The target was a DNA-binding transcriptional regulator of the MarR family.

Target sequence: MTVNNSDNSPEPVAGPANDLGVLISTLYRAFERELWQALAERGFADLGARHGSVLAHLRPEGVRAVELSRASGQHKQIVGTIVDELEALGYVERRPDPGDRRAKLVVPTERGIAQRAAAAEVITAYERRQTELLGPERFAQFRAALRELTDAARSAD

Starting minibinder sequence: GEELDEFAKHFIKLVKAVRYKKFELLEELKKELKKIEEVASEGVKDVIKKLQSVIEELISASESGGELSTEEGRQKYRNKIKALYKEYLEKLNQ

Co-folded model of the target and the binder:
């Protein structure tokens, strides 16, 4: 049985530089490096990439560790370790959940809120530079496509 | 940049040692922090000296038993250590 994939199939990977996985990894590493370097220059040098998955999902009112595990896609034990580090460094604290006294909320401290604001500024500047590189229409299309693919990936879990 | 990152790594190890009752690590942590102290600025040296004193208290308490066997006792020391980290950040920015 012969299936014609030329119309509906992605083109085969031509080589390592064009591999979708390599392109994603390369772009992510460049983004990650720039983000954490800029945050370090703003007084947050005690943070690294491992903390970002938890920090990105915090809310001012707090988040349970199980919710952080779901949102970040990381195992509860790993999230717990990251939260322990963030608490020790003064970015978060654990408080009783007012709706369930047996549960704890991970709540950002003043330093955690400041870091989130700094990260937002760095990410905005990064996106502006990508927009300048690609032009606003191409970047908007790229961002929309990326959003669609990431939404699909989360739904498959 | 690098000075804060290096101190933070040792600080995290110390807090984890108290949290998870890995008191056998305290002597090595003391030695590592002493090396950082020797090259630090004077304001930062004072904070590291205070941290060394807390580590000595932890070593002594771990040998006597009791206080560090309870979460309340370990939390007391973790609170002391976290307060010193905040002081370190303040001195580092001066």
């Amino acid at each position: 049985m012969t299936v014609n994939n030329s119309d509906n199939s992605p083109e085969p990977v031509a080589g390592p530089a064009n591999d979708l996985g390599v392109l994603i990894s390369t772009l992510y590493r460049a983004f990650e490096r720039e983000l954490w370097q800029a945050l370090a220059e703003r007084g947050f040098a005690d943070l690294g990439a491992r903390h970002g998955s938890v920090l990105a999902h915090l809310r001012p009112e707090g988040v349970r560790a199980v919710e952080l595990s779901r949102a970040s896609g990381q195992h509860k034990q790993i999230v717990g370790t990251i939260v322990d580090e963030l608490e020790a460094l003064g970015y978060v604290e654990r408080r009783p959940d007012p709706g369930d006294r047996r549960a704890k909320l991970v709540v950002p401290t003043e330093r955690g809120i400041a870091q989130r604001a700094a990260a937002a500024e760095v990410i905005t500047a990064y996106e502006r530079r990508q927009t300048e590189l690609l032009g606003p229409e191409r970047f908007a299309q790229f961002r929309a496509a990326l959003r669609e693919l990431t939404d699909a990936a989360r739904s498959a879990d | 940049g690098e000075e804060l990152d290096e101190f933070a790594k040792h600080f995290i190890k110390l807090v984890k040692a108290v949290r998870y009752k890995k008191f056998e690590l305290l002597e090595e942590l003391k030695k590592e922090l002493k090396k950082i102290e020797e090259v630090a600025s004077e304001g930062v040296k004072d904070v590291i000296k205070k941290l060394q004193s807390v580590i000595e208290e932890l070593i002594s308490a771990s040998e006597s038993g009791g206080e560090l066997s309870t979460e309340e006792g370990r939390q007391k020391y973790r609170n002391k250590i976290k307060a010193l980290y905040k002081e370190y950040l303040e001195k580092l920015n001066q």

All structures and effects described here were computed, and none was measured in an experiment.

The first variant carried L89A, in the binder's fourth helix, where the leucine had rested against target R111. Its predicted affinity was severely compromised. The variant could not be placed on the target with confidence, but alanine was probably too short to cover the hydrocarbon stretch of the arginine side chain as leucine had.

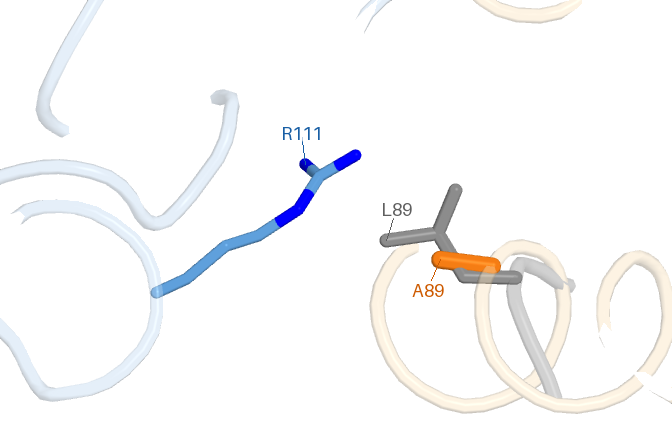
L89A beside target R111, overlaid on the baseline pose, with the old side chain in gray, the new one in orange and the target residue in blue. Throughout, dashed lines are the polar contacts of just the one model drawn; only those that persist from model to model count as bonds in the text.

R19Q+Y20N changed neighbours in the binder's first helix. R19 had formed salt bridges with target D84 and E87, near the like charge of target R94, and Y20 had hydrogen-bonded to D84. This variant was predicted to bind much more weakly than the baseline, the best design so far. No reliable arrangement emerged. Losing a positive charge beside acidic residues was a plausible cause, although the changes were not tested separately.

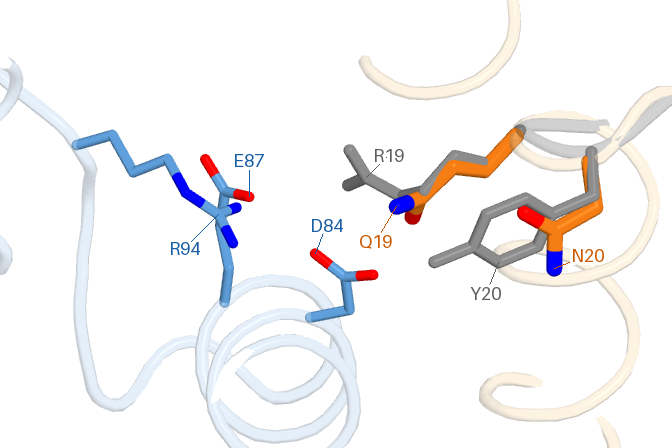
R19Q+Y20N on the baseline pose, with target D84, E87 and R94.

In L4A+I12V, binder L4 had lain against target A45 and D46, and binder I12 against target E85 and L89. With these changes introduced, modelled affinity fell sharply. The new contacts were uncertain. Both replacements were nonpolar but smaller, so either could have left a gap against the target.

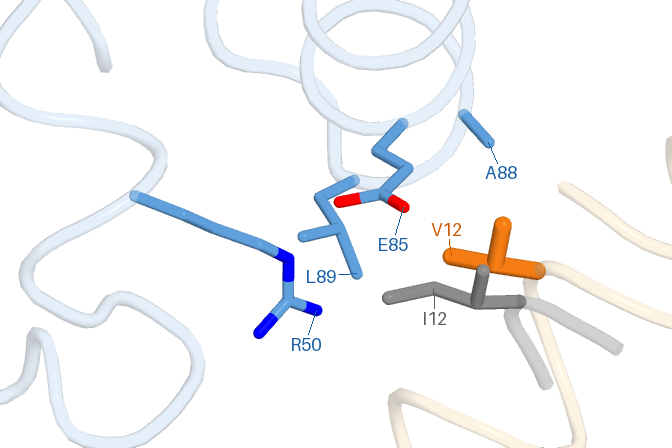
I12V with target R50, E85, A88 and L89.

K82I replaced a lysine in the binder's fourth helix that had leaned on target A88. Under this change, expected affinity went far down, and the binder's position was unresolved. Isoleucine, branched close to the backbone and lacking a charged tip, may have been unable to match the reach and polarity of lysine.

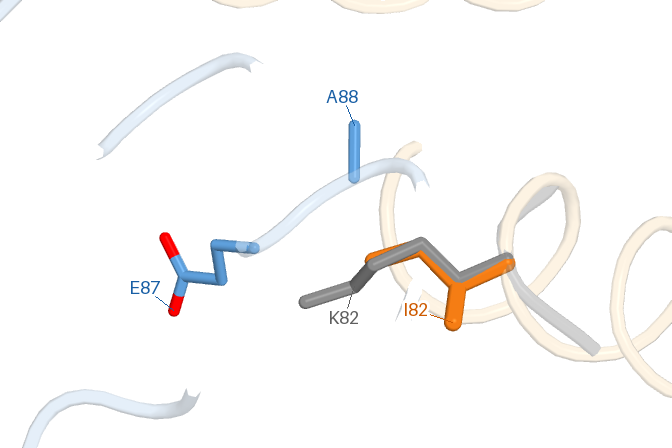
K82I superimposed on the baseline, beside target E87 and A88.

L4H+K16Y altered the binder leucine next to target A45 and D46, along with the lysine that had formed a salt bridge with target E85. Compared with the baseline, it produced much looser predicted binding, with no dependable model of the complex. Tyrosine could not preserve the charge pairing, and histidine made position 4 more polar; either might have been responsible.

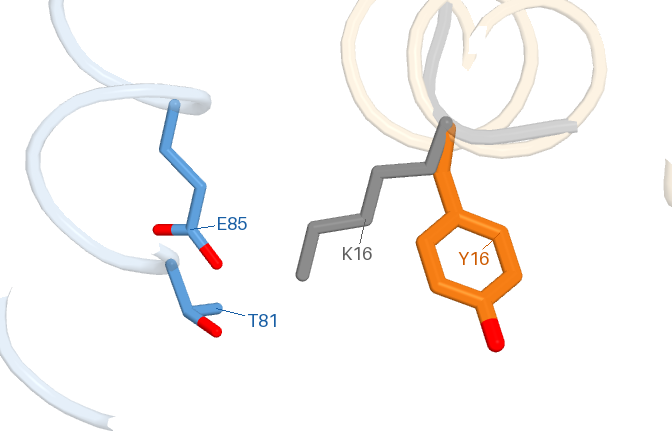
K16Y on the baseline pose, with target T81 and E85.

I12L+R19K exchanged residues for close chemical relatives. Binder I12 had touched target E85 and L89, while binder R19 had paired with target D84 and E87. Computed affinity was badly compromised, and no clear binding mode was found. Since hydrophobicity and charge were preserved, shape seemed to matter, whether the branching of isoleucine or the broad, flat charged group of arginine.

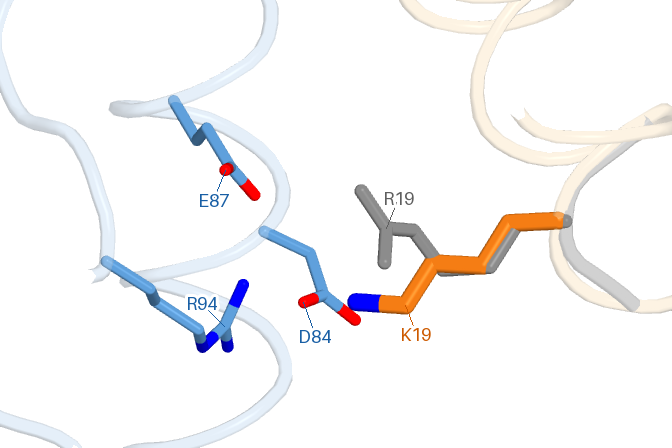
R19K overlaid on the baseline, near target D84, E87 and R94.

L89S put serine in place of the binder leucine that contacted target R111. On evaluation, this variant was expected to bind far more weakly than the baseline. Its contacts could not be assigned reliably. Together with the alanine result, this suggested that a small side chain, polar or not, offered too little surface to the arginine.

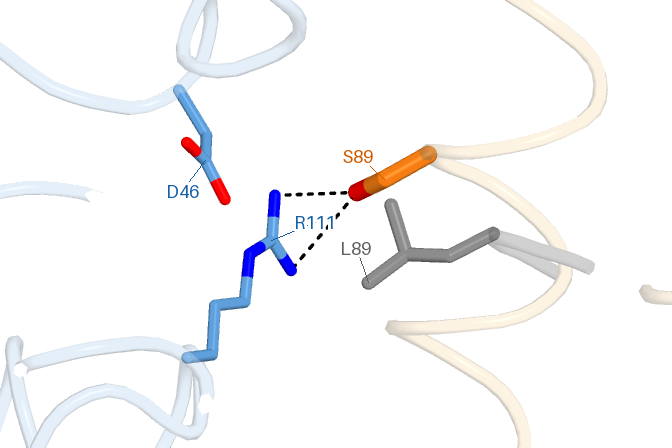
L89S with target D46 and R111.

G1S+F11Y changed the binder's first residue, which had only grazed target A45, and a first-helix phenylalanine that had sat against target A88 and L89. With the pair introduced, predicted affinity rose greatly, and this variant became the baseline. Y11 kept the ring's packing and added a hydrogen bond to the backbone of target A88, while S1 brushed target A40 and A45. The tyrosine hydroxyl offered a likely explanation, since it could satisfy a backbone polar group without giving up nonpolar contact. Neither change was tested alone, however, so the gain belonged to the pair.

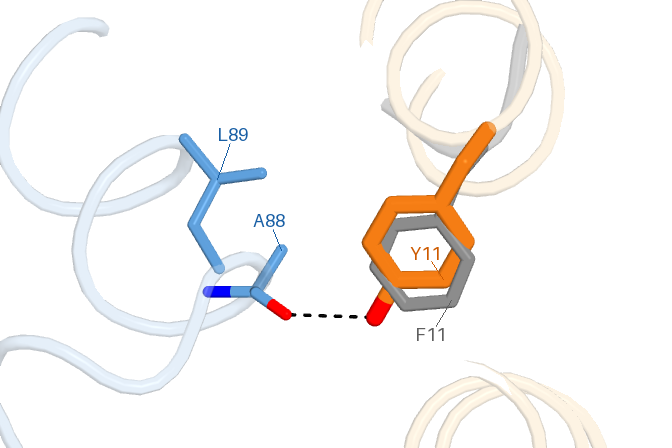
F11Y with target A88 and L89.

On that background, D5K reversed the charge of a first-helix binder residue that had scarcely reached target A45. Modelled affinity went up, and the change was carried forward with G1S+F11Y. K5 now packed against A45, and replacing a negative charge with a positive one may also have suited the neighbouring target D46. The gain came despite apparent costs elsewhere: binder K16 now lay near the like charge of target R50, binder Y20 lost its hydrogen bond to target D84, and binder Y85 stopped packing against D46, though it still hydrogen-bonded to it.

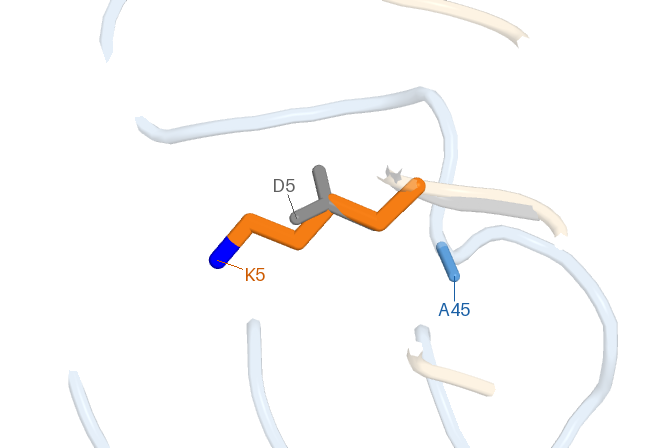
D5K beside target A45.

K5I+K16H replaced the binder lysines that met target A45 and E85, respectively. Relative to the new baseline, it gave far looser computed binding and no trustworthy placement. Histidine is mostly uncharged at neutral pH, so the salt bridge to E85 was probably lost, but the removal of charge at position 5 could also have contributed.

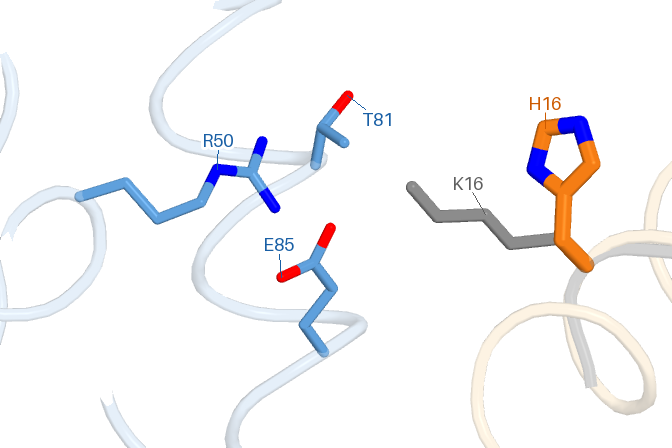
K16H on the baseline pose, with target R50, T81 and E85.

K5M changed only the binder lysine lying against target A45. Predicted affinity was heavily compromised, and the geometry of the complex was left in doubt. Methionine is long and flexible like lysine, but neutral, so the result suggested that the benefit of K5 depended on its charge as well as its reach.

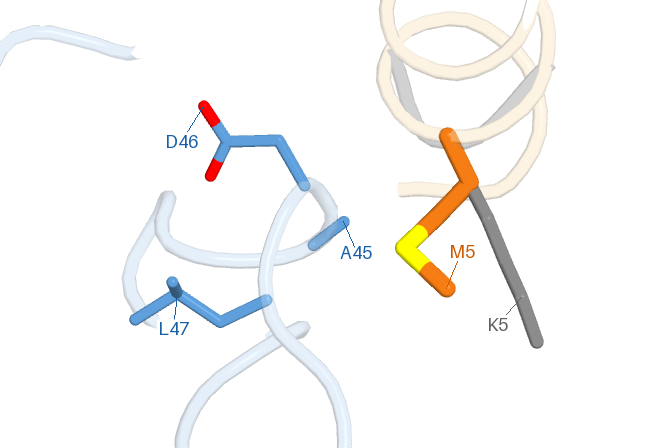
K5M superimposed on the baseline, with target A45, D46 and L47.

L4P+Y85E involved both of the binder's contacting helices. L4 had touched target A45 and D46, while Y85 had hydrogen-bonded to D46 and rested on target L89. This variant was modelled as binding much more weakly than the baseline, without a settled orientation. Proline could have disturbed the start of the first helix, and glutamate would have brought a negative charge toward D46 while removing the aromatic ring.

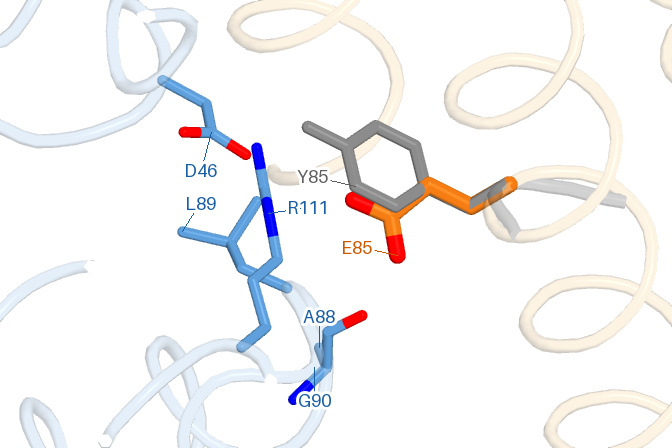
Y85E on the baseline pose, among target D46, A88, L89, G90 and R111.

In K5I+I12Y, the binder residues replaced had contacted target A45 from position 5, and target E85 and L89 from position 12. With both changes in place, expected affinity fell steeply. The new contacts could not be determined. Tyrosine may have been too bulky for the space isoleucine filled, although K5M had shown that replacing the lysine alone could bring a large predicted loss.

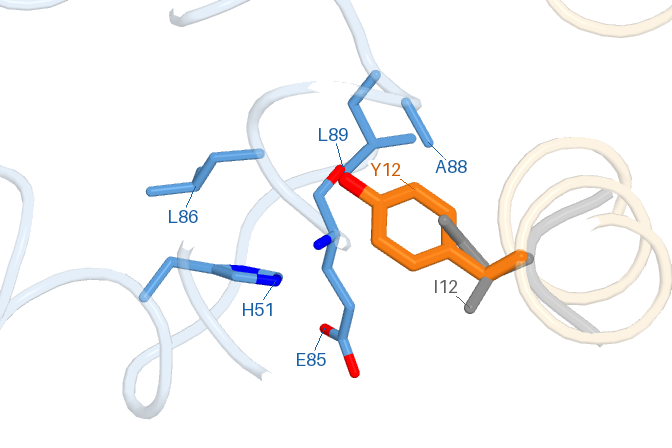
I12Y overlaid on the baseline, with target H51, E85, L86, A88 and L89.

V15F enlarged a residue in the binder's first helix that had touched target A88. Under this change, predicted affinity held roughly steady, and the baseline kept its valine. F15 reached target E87 as well as A88. Binder R19 regained an earlier salt bridge with E87, along with its proximity to the positive target R94, and binder Y20 again hydrogen-bonded to target D84. Toward the start of the helix, however, binder S1 lost a backbone hydrogen bond with target A40, and binder K5 and A8 lost their packing against target A45 and D46, respectively. Gains at one end apparently offset losses at the other.

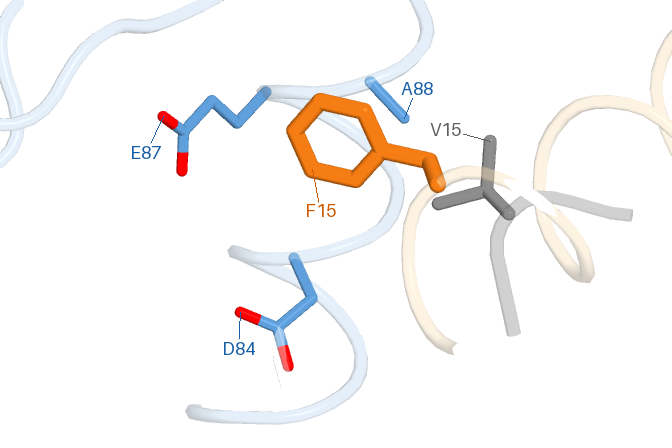
V15F with target D84, E87 and A88.

K82N+Y85F changed hydrogen-bonding residues in the binder's fourth helix. In this baseline, K82 bonded to the backbone of target E87, and Y85 bonded to target D46 while touching target L89. The pair produced much looser modelled binding, with no convincing bound arrangement. Phenylalanine lacks the hydroxyl of tyrosine and asparagine is shorter than lysine, so the loss of either bond could have explained the result.

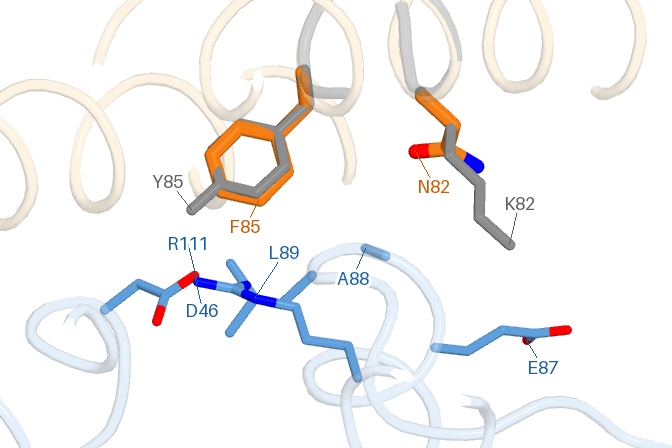
K82N+Y85F on the baseline pose, with target D46, E87, A88, L89 and R111.

G65S+Y85L combined a change in a binder loop, which had made no lasting contact with the target, with replacement of the tyrosine that spanned target D46 and L89. Computed affinity was strongly compromised, and the interface could not be defined. Leucine could not hydrogen-bond to D46 through its side chain, which made position 85 the likelier cause, though an effect of serine on the loop was not excluded.

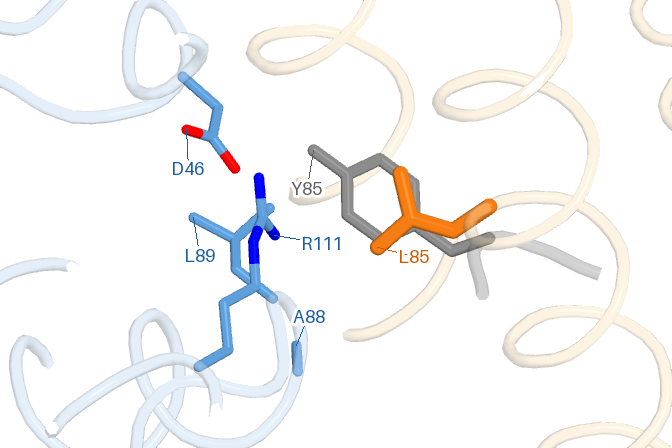
Y85L with target D46, A88, L89 and R111.

R19H replaced the binder arginine that lay against target D84 and formed a salt bridge with it. This variant was predicted to bind far more weakly than the baseline. H19 made only glancing contact with D84, and the salt bridge was gone. This suggested a need for the length and charge of arginine, consistent with the earlier variants containing glutamine or lysine here.

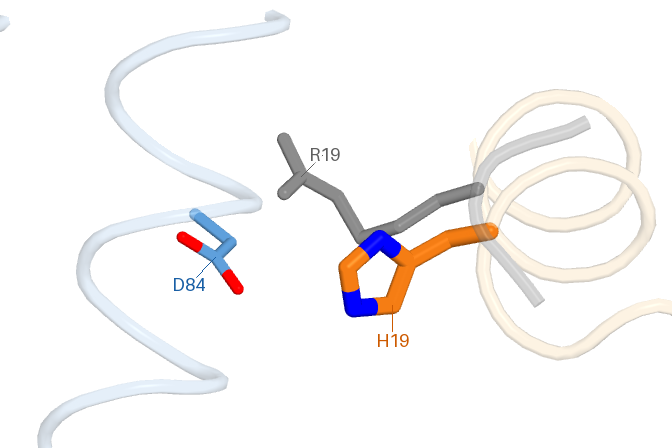
R19H beside target D84.

The best design overall carried G1S+D5K+F11Y and was predicted to bind far more strongly than the start, with a confidently modelled interface.

Final sequence: SEELKEFAKHYIKLVKAVRYKKFELLEELKKELKKIEEVASEGVKDVIKKLQSVIEELISASESGGELSTEEGRQKYRNKIKALYKEYLEKLNQ

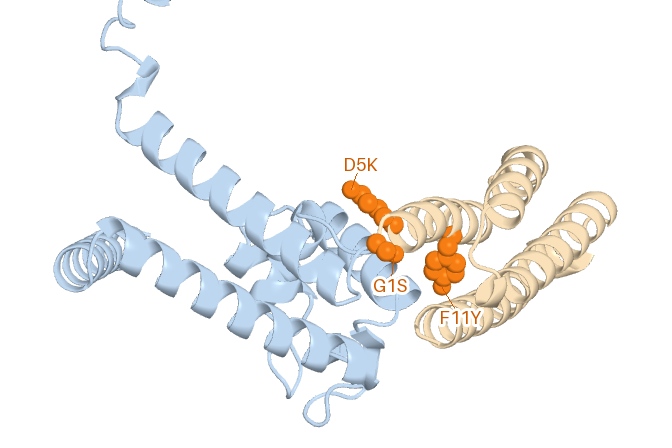
The whole final complex, with the target in pale blue, the binder in pale orange and the side chains that differ from the start as orange spheres.

Taken together, the predictions favored a binder whose first and fourth helices covered target A88 and L89 with nonpolar surface and met the surrounding acidic residues with positive charges or hydrogen-bond donors. At the centre, this meant binder I12 and a tyrosine at position 11 able to reach the target backbone, the latter tested only alongside S1. Position 15 accepted valine or phenylalanine. Around the centre, the favored binder residues were R19 for target D84, K16 for target E85, and L4, K5 and A8 along the target loop bearing A45 and D46. The fourth helix supplied K82 for the backbone of target E87, Y85 for target D46 and L89, and its own L89 for target R111.

Single changes argued most directly against small residues at binder position 89, methionine or aspartate at 5, histidine at 19 and isoleucine at 82. Evidence at positions 4, 12, 16 and 85 came only from combined changes, but there too the predictions favored keeping the existing size, shape and polar groups, even over closely related side chains.